Biochemist: The starting design is a 73-residue minibinder: NRLVYDLINAKFDSDEDMLDYAQDLLTVLRILLELTEEKKANGKATEEQVQEVRRAIEIVERIIAELERRVAQ

Its target is proline reductase from Lactococcus: MRLVMILNQIQAGMGTKDDVKVPLTATKEVIGPGVTLKPLLAEHEQNLLVTIYMGEQTYREAPDVVQRKIKGMLQRLNIEGVICGPSFNYPEFSKMSLELAQDIQKNTSLKVVCAMSEENQALISAYKEVIDIVKMPKKGGVGLNESYKAICKVLQTKENNKSREAYKQFVF

Predicted starting complex, target first:
Amino acid sequence: MRLVMILNQIQAGMGTKDDVKVPLTATKEVIGPGVTLKPLLAEHEQNLLVTIYMGEQTYREAPDVVQRKIKGMLQRLNIEGVICGPSFNYPEFSKMSLELAQDIQKNTSLKVVCAMSEENQALISAYKEVIDIVKMPKKGGVGLNESYKAICKVLQTKENNKSREAYKQFVF
Amino acid sequence: NRLVYDLINAKFDSDEDMLDYAQDLLTVLRILLELTEEKKANGKATEEQVQEVRRAIEIVERIIAELERRVAQ
Repeated sequence: MRLVMILNQIQAGMGTKDDVKVPLTATKEVIGPGVTLKPLLAEHEQNLLVTIYMGEQTYREAPDVVQRKIKGMLQRLNIEGVICGPSFNYPEFSKMSLELAQDIQKNTSLKVVCAMSEENQALISAYKEVIDIVKMPKKGGVGLNESYKAICKVLQTKENNKSREAYKQFVF
Repeated sequence: NRLVYDLINAKFDSDEDMLDYAQDLLTVLRILLELTEEKKANGKATEEQVQEVRRAIEIVERIIAELERRVAQ
């Protein structure tokens, strides 16, 4: 499956917490969580082609514009699935990830997942019935590698159109 | 090129809107060039396919340059 990953400026390695206005950008370069995820995805016949990233305020100031531009990029690149995150325990990134995931899932046929830690309880409760949210530790926590493998398994299962029952142990 | 055709034939409310669309298209075309070059290196695309993307980039760059002059007025 042809995949895109969507990150904030920090997880992309393109800015600090204060660099919230990093423009919406797309790159073929393997950055951030992609360094670990890309080879794991390849073992599950999943191809991470592109990473999209932006500052969190870039999104917040014009969410409809960002959503439209992302969907346009996904279409033009013939993308089939999207990883919104991993966002870990970062609340603003987790919120952005879920909003983007919901828009993409509602308005396209693409397979979509988010991944975040349990500290995002309010967001998880609000979205878990409509968005598949892979369980992962907080940043720096134990079990990160297993959560990355869970992302790969969930995407592979969703590609095969299996029911949520087949991957429910990996999601909230 | 289908993506260039879409740019030329689309209707925009302003030169600023057309410039924004063209800049997004250029970003996508540059990624497509990299992906097509990788496919060619693996025997899965031709030099002709690579050159088609390069020509599309040149056309969009010229359109962007013209739009930038108009917007600057």

How does the binder sit?

Structural biologist: Mainly on its second helix. Binder V28 rests against target M73, R76 and L77, flanked by binder I31 and L32. Binder D20 and D24 form salt bridges with target K69, and binder E38 with target K28. All structures and binding outcomes here are computed, not measured.

Biochemist: Is L32Q with E34F enhancing, neutral or detrimental for affinity?

Structural biologist: Neutral, by prediction. Binder L32 lies against target L77, whereas glutamine only grazes R76 and L77. F34 keeps the contact with target K28 and removes a negative charge near target E29, but binder L35 and E38 lose K28. Gains and losses may cancel.

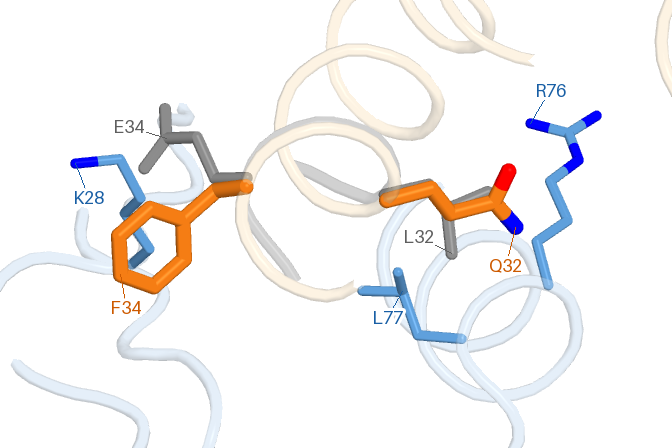
L32Q and E34F, with old side chains gray, new ones orange, and target K28, R76 and L77 blue. Dashes in these pictures mark polar contacts in a single prediction; the text follows the consensus of the predictions, so the two can differ.

Biochemist: If L32F were the only difference from the parent, our best design so far, would binding remain the same?

Structural biologist: No, it is predicted to decrease. The variant has no reliable placement, so I can only infer that the ring is too bulky beside target L77.

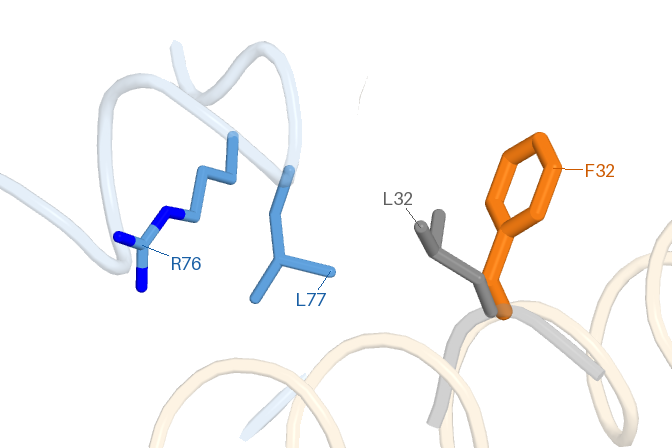
L32F beside target R76 and L77.

Biochemist: Is E34D worth pursuing?

Structural biologist: Not for binding, which is computed as unchanged. The shorter aspartate still touches target K28 and avoids the like charge of target E29, suggesting that repulsion costs little.

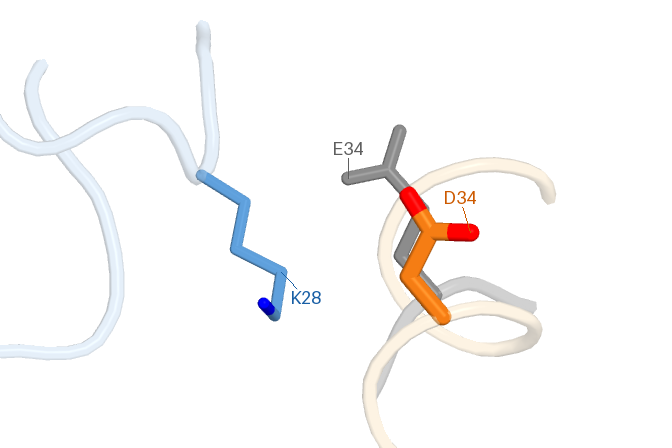
E34D beside target K28.

Biochemist: Does L3K with L32G leave binding unchanged?

Structural biologist: No, predicted binding goes down, and the placement is uncertain. Binder L3, on the first helix, leans on target R76, which could repel lysine. Glycine removes the side chain meeting target L77 and may loosen the binder's helix. Either could be responsible.

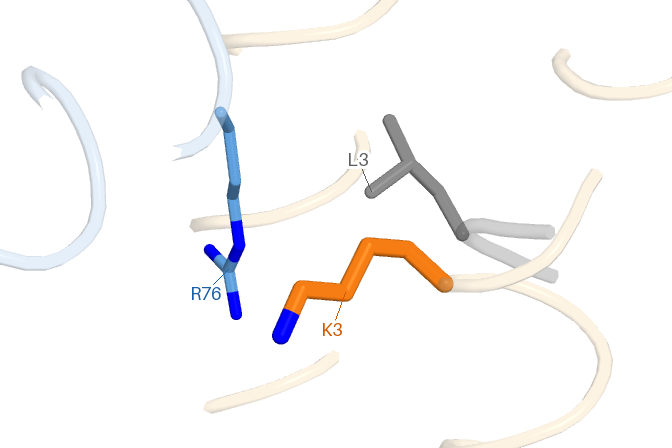
L3K overlaid on the parent's pose, with target R76.

Biochemist: How would you classify D24I with E34F?

Structural biologist: Detrimental in the predictions, with no dependable pose. Isoleucine cannot keep binder D24's salt bridge to target K69. That is my suspect, since E34F is tolerated alongside L32Q, but this trial doesn't separate them.

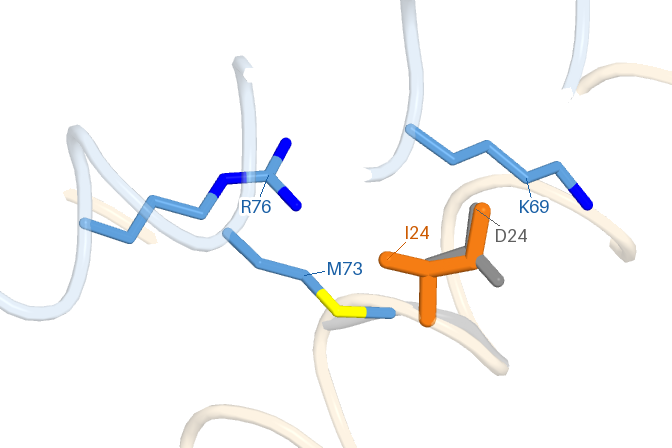
D24I overlaid on the parent's pose, with target K69, M73 and R76.

Biochemist: With Y21D alone, would binding remain the same?

Structural biologist: No, it is expected to increase, and this becomes the parent. Tyrosine's hydrogen bond to target R76 gives way to a salt bridge with target R68. Binder L25 settles against R76, although binder I31 loses target V50 and binder L32 eases off target L77. An acid plausibly suits this positively charged stretch of the target.

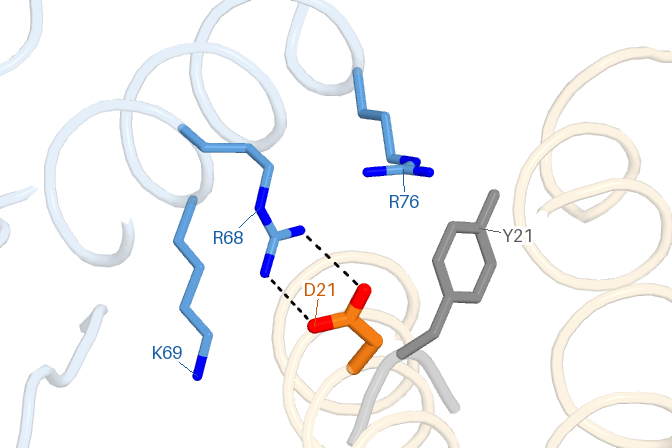
Y21D with target R68, K69 and R76.

Biochemist: Is L25D with L35W worth pursuing?

Structural biologist: No, it is predicted to bind worse, with no clear pose. The binder's leucines lie against target R76 and K28, respectively. Aspartate offers less nonpolar surface and tryptophan may crowd the target's loop, but their effects can't be told apart.

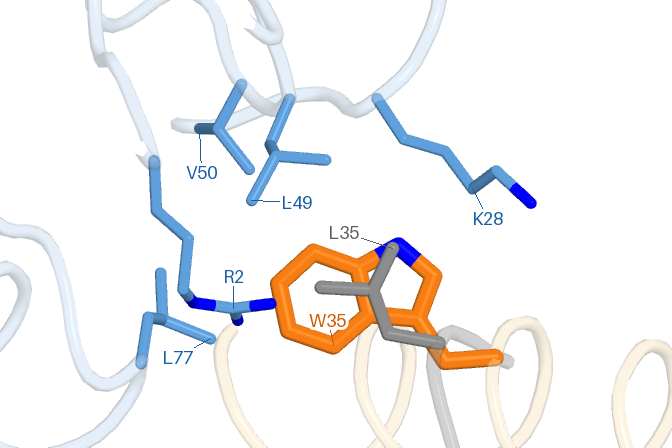
L35W with target R2, K28, L49, V50 and L77.

Biochemist: Does L3V leave binding unchanged?

Structural biologist: No, modelled binding goes down. Valine sits against target R76, which the parent's leucine only brushes, so the contacts don't explain the loss.

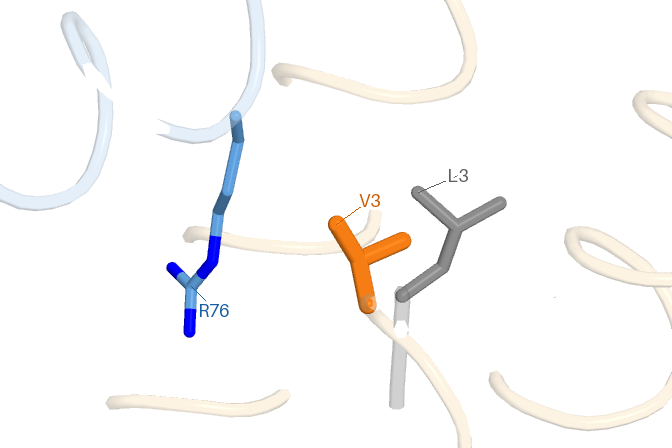
L3V beside target R76.

Biochemist: Is L35K enhancing, neutral or detrimental?

Structural biologist: Strongly detrimental to predicted affinity, leaving no trustworthy pose. A leucine lying against target K28 becomes a positive charge, probably repelled by that lysine and by target R2.

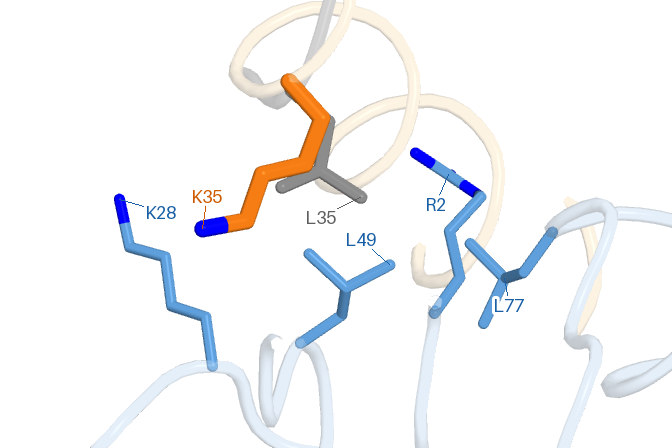
L35K with target R2, K28, L49 and L77.

Biochemist: If L32D were the only replacement, would binding hold steady?

Structural biologist: No, it is computed to fall. Aspartate improves on leucine's glancing contact with target R76 and L77 and forms a salt bridge to R76, which binder N1, L3 and L29 also engage. However, binder L25 loses R76, and binder D24 lies less snugly against target K69. Those losses, or the cost of partly burying a charge, may outweigh the additions.

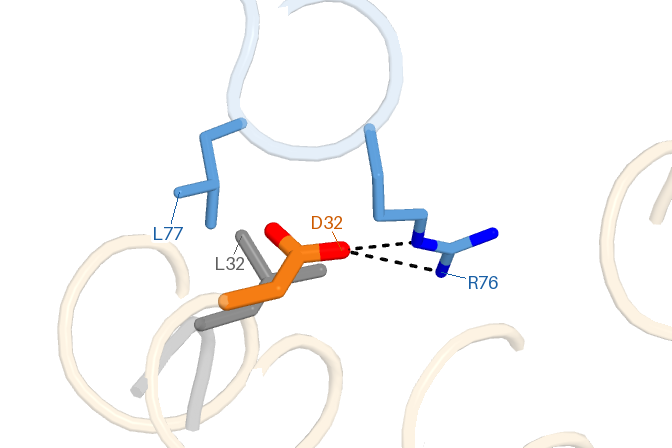
L32D beside target R76 and L77.

Biochemist: Is L3Y worth pursuing?

Structural biologist: Not for binding; the prediction is about the same. Leucine's faint touch on target R76 disappears, and tyrosine finds no lasting partner. Binder D21 gains a salt bridge to R76 while binder L35 loses target K28, perhaps an even trade.

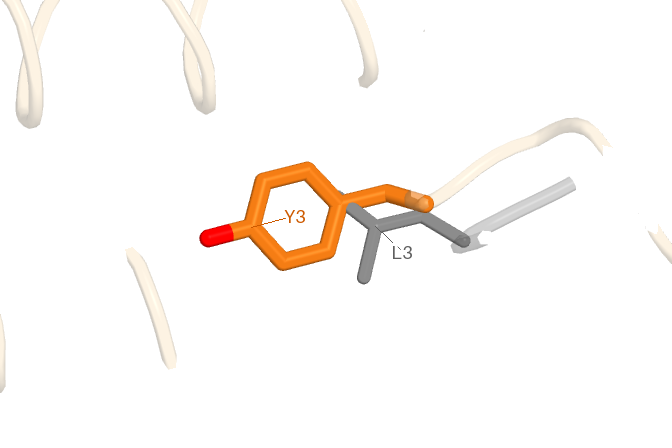
L3Y, with no target residue near enough to draw.

Biochemist: Does D24A leave binding unchanged?

Structural biologist: No, predicted binding drops sharply, and the binder can't be placed reliably. Binder D24 both lies against target K69 and pairs with its charge. Alanine removes the carboxylate, so this single replacement points to that pairing as an anchor.

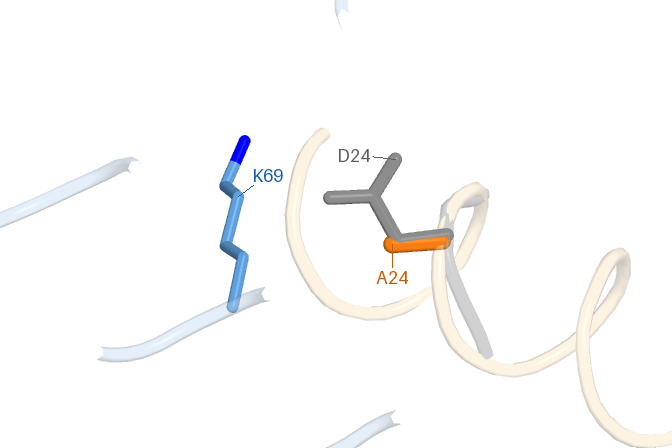
D24A overlaid on the parent's pose, with target K69.

Biochemist: How would you classify D21P?

Structural biologist: Detrimental, as modelled. The salt bridge to target R68 goes, and proline makes no consistent contact. It may also distort the helix, having no backbone amide hydrogen. Closer contacts from binder L3 and L32 to target R76 and L77 don't compensate.

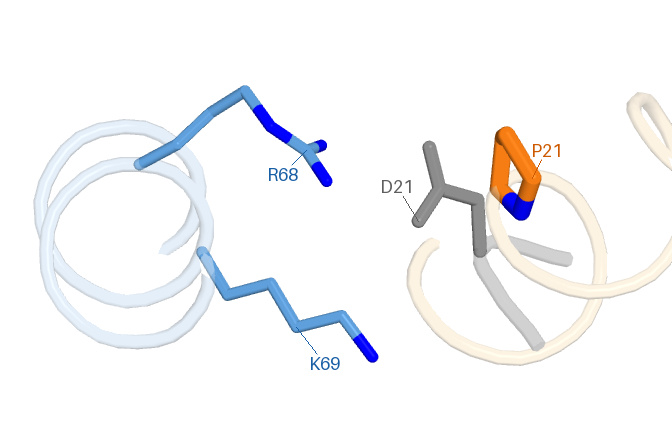
D21P with target R68 and K69.

Biochemist: With only L32I, would binding remain the same?

Structural biologist: No, it is predicted to increase greatly, and this becomes the parent. Isoleucine nestles against target L77, which leucine was only skimming. Binder L3 closes on target R76, and binder D21 switches its salt bridge from target R68 to R76. Binder D24 loses some packing on target K69 but keeps the charge pairing. Since leucine and isoleucine are isomers, shape is the likely cause: branching nearer the backbone may fit better here.

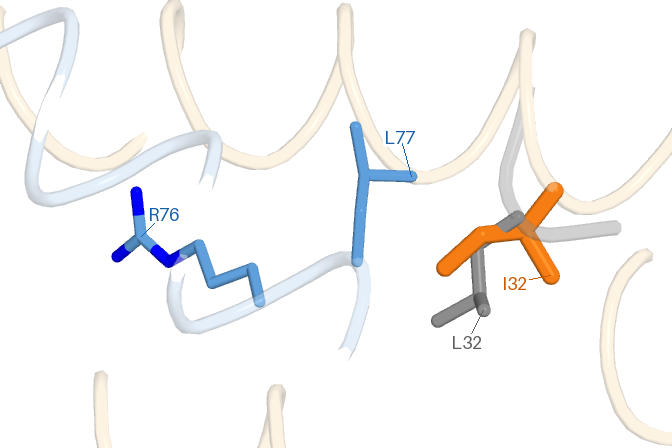
L32I beside target R76 and L77.

Biochemist: Is D21S with E38L worth pursuing?

Structural biologist: No, it is expected to bind far worse. Both salt bridges go: serine scarcely reaches target R76, and leucine lets go of target K28. Neither loss is isolated, though the binder's E38 bridge also vanishes in the neutral first trial, which casts more suspicion on D21S.

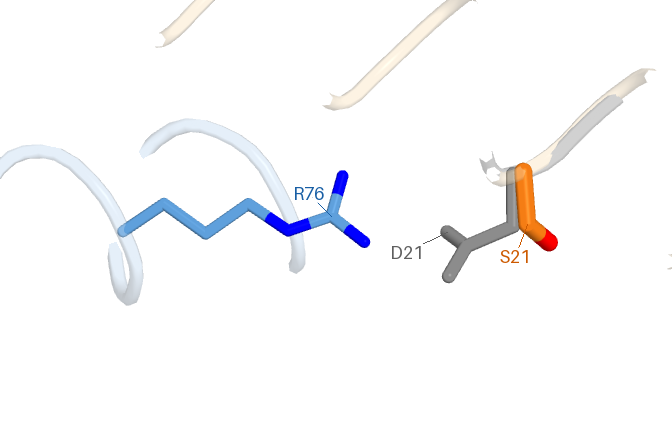
D21S beside target R76.

Biochemist: Do binder R2P and E34G together leave binding unchanged?

Structural biologist: No, computed binding goes up, and both are kept. Binder position 2 has no stable target contact before or after, and glycine retains only a trace of glutamate's contact with target K28. The contacts don't explain the gain, and neither replacement can take sole credit.

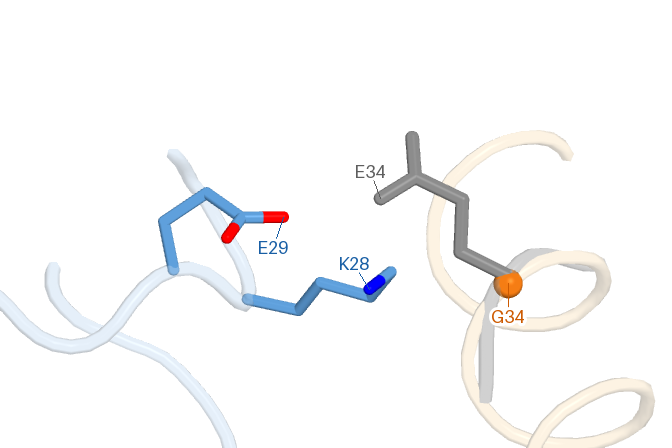
E34G with target K28 and E29.

Biochemist: Which design is best overall?

Structural biologist: The one carrying R2P, Y21D, L32I and E34G, which has a confidently modelled interface and is predicted to bind far better than the start: NPLVYDLINAKFDSDEDMLDDAQDLLTVLRIILGLTEEKKANGKATEEQVQEVRRAIEIVERIIAELERRVAQ

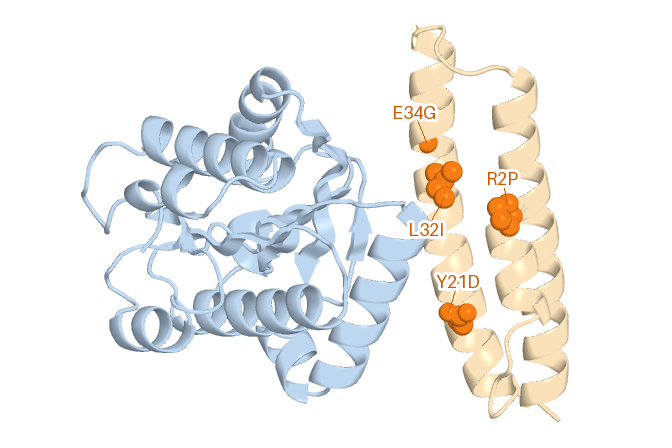
The final complex, with the target pale blue, the binder pale orange, and side chains that differ from the start as orange spheres.

Biochemist: So what does this target want from a binder?

Structural biologist: The predictions favor a helix with a nonpolar middle and acids on either side. Binder V28, I31 and I32 cover target M73, A26 and L77, while binder L3 and L25 lean on target R76. V28 and I31 are never varied, so their role rests on contacts alone. At binder position 32, isoleucine does best, while phenylalanine and aspartate do worse than leucine.

Among the binder's acids, the case is strongest for D24 facing target K69 and D21 facing target R76; binder D20 and E38 add bridges to target K69 and K28. Binder position 34 is permissive. Avoid removing the acids at binder positions 21 and 24, or placing lysine at 35 or valine at 3, and don't assume that extra contacts mean stronger predicted binding.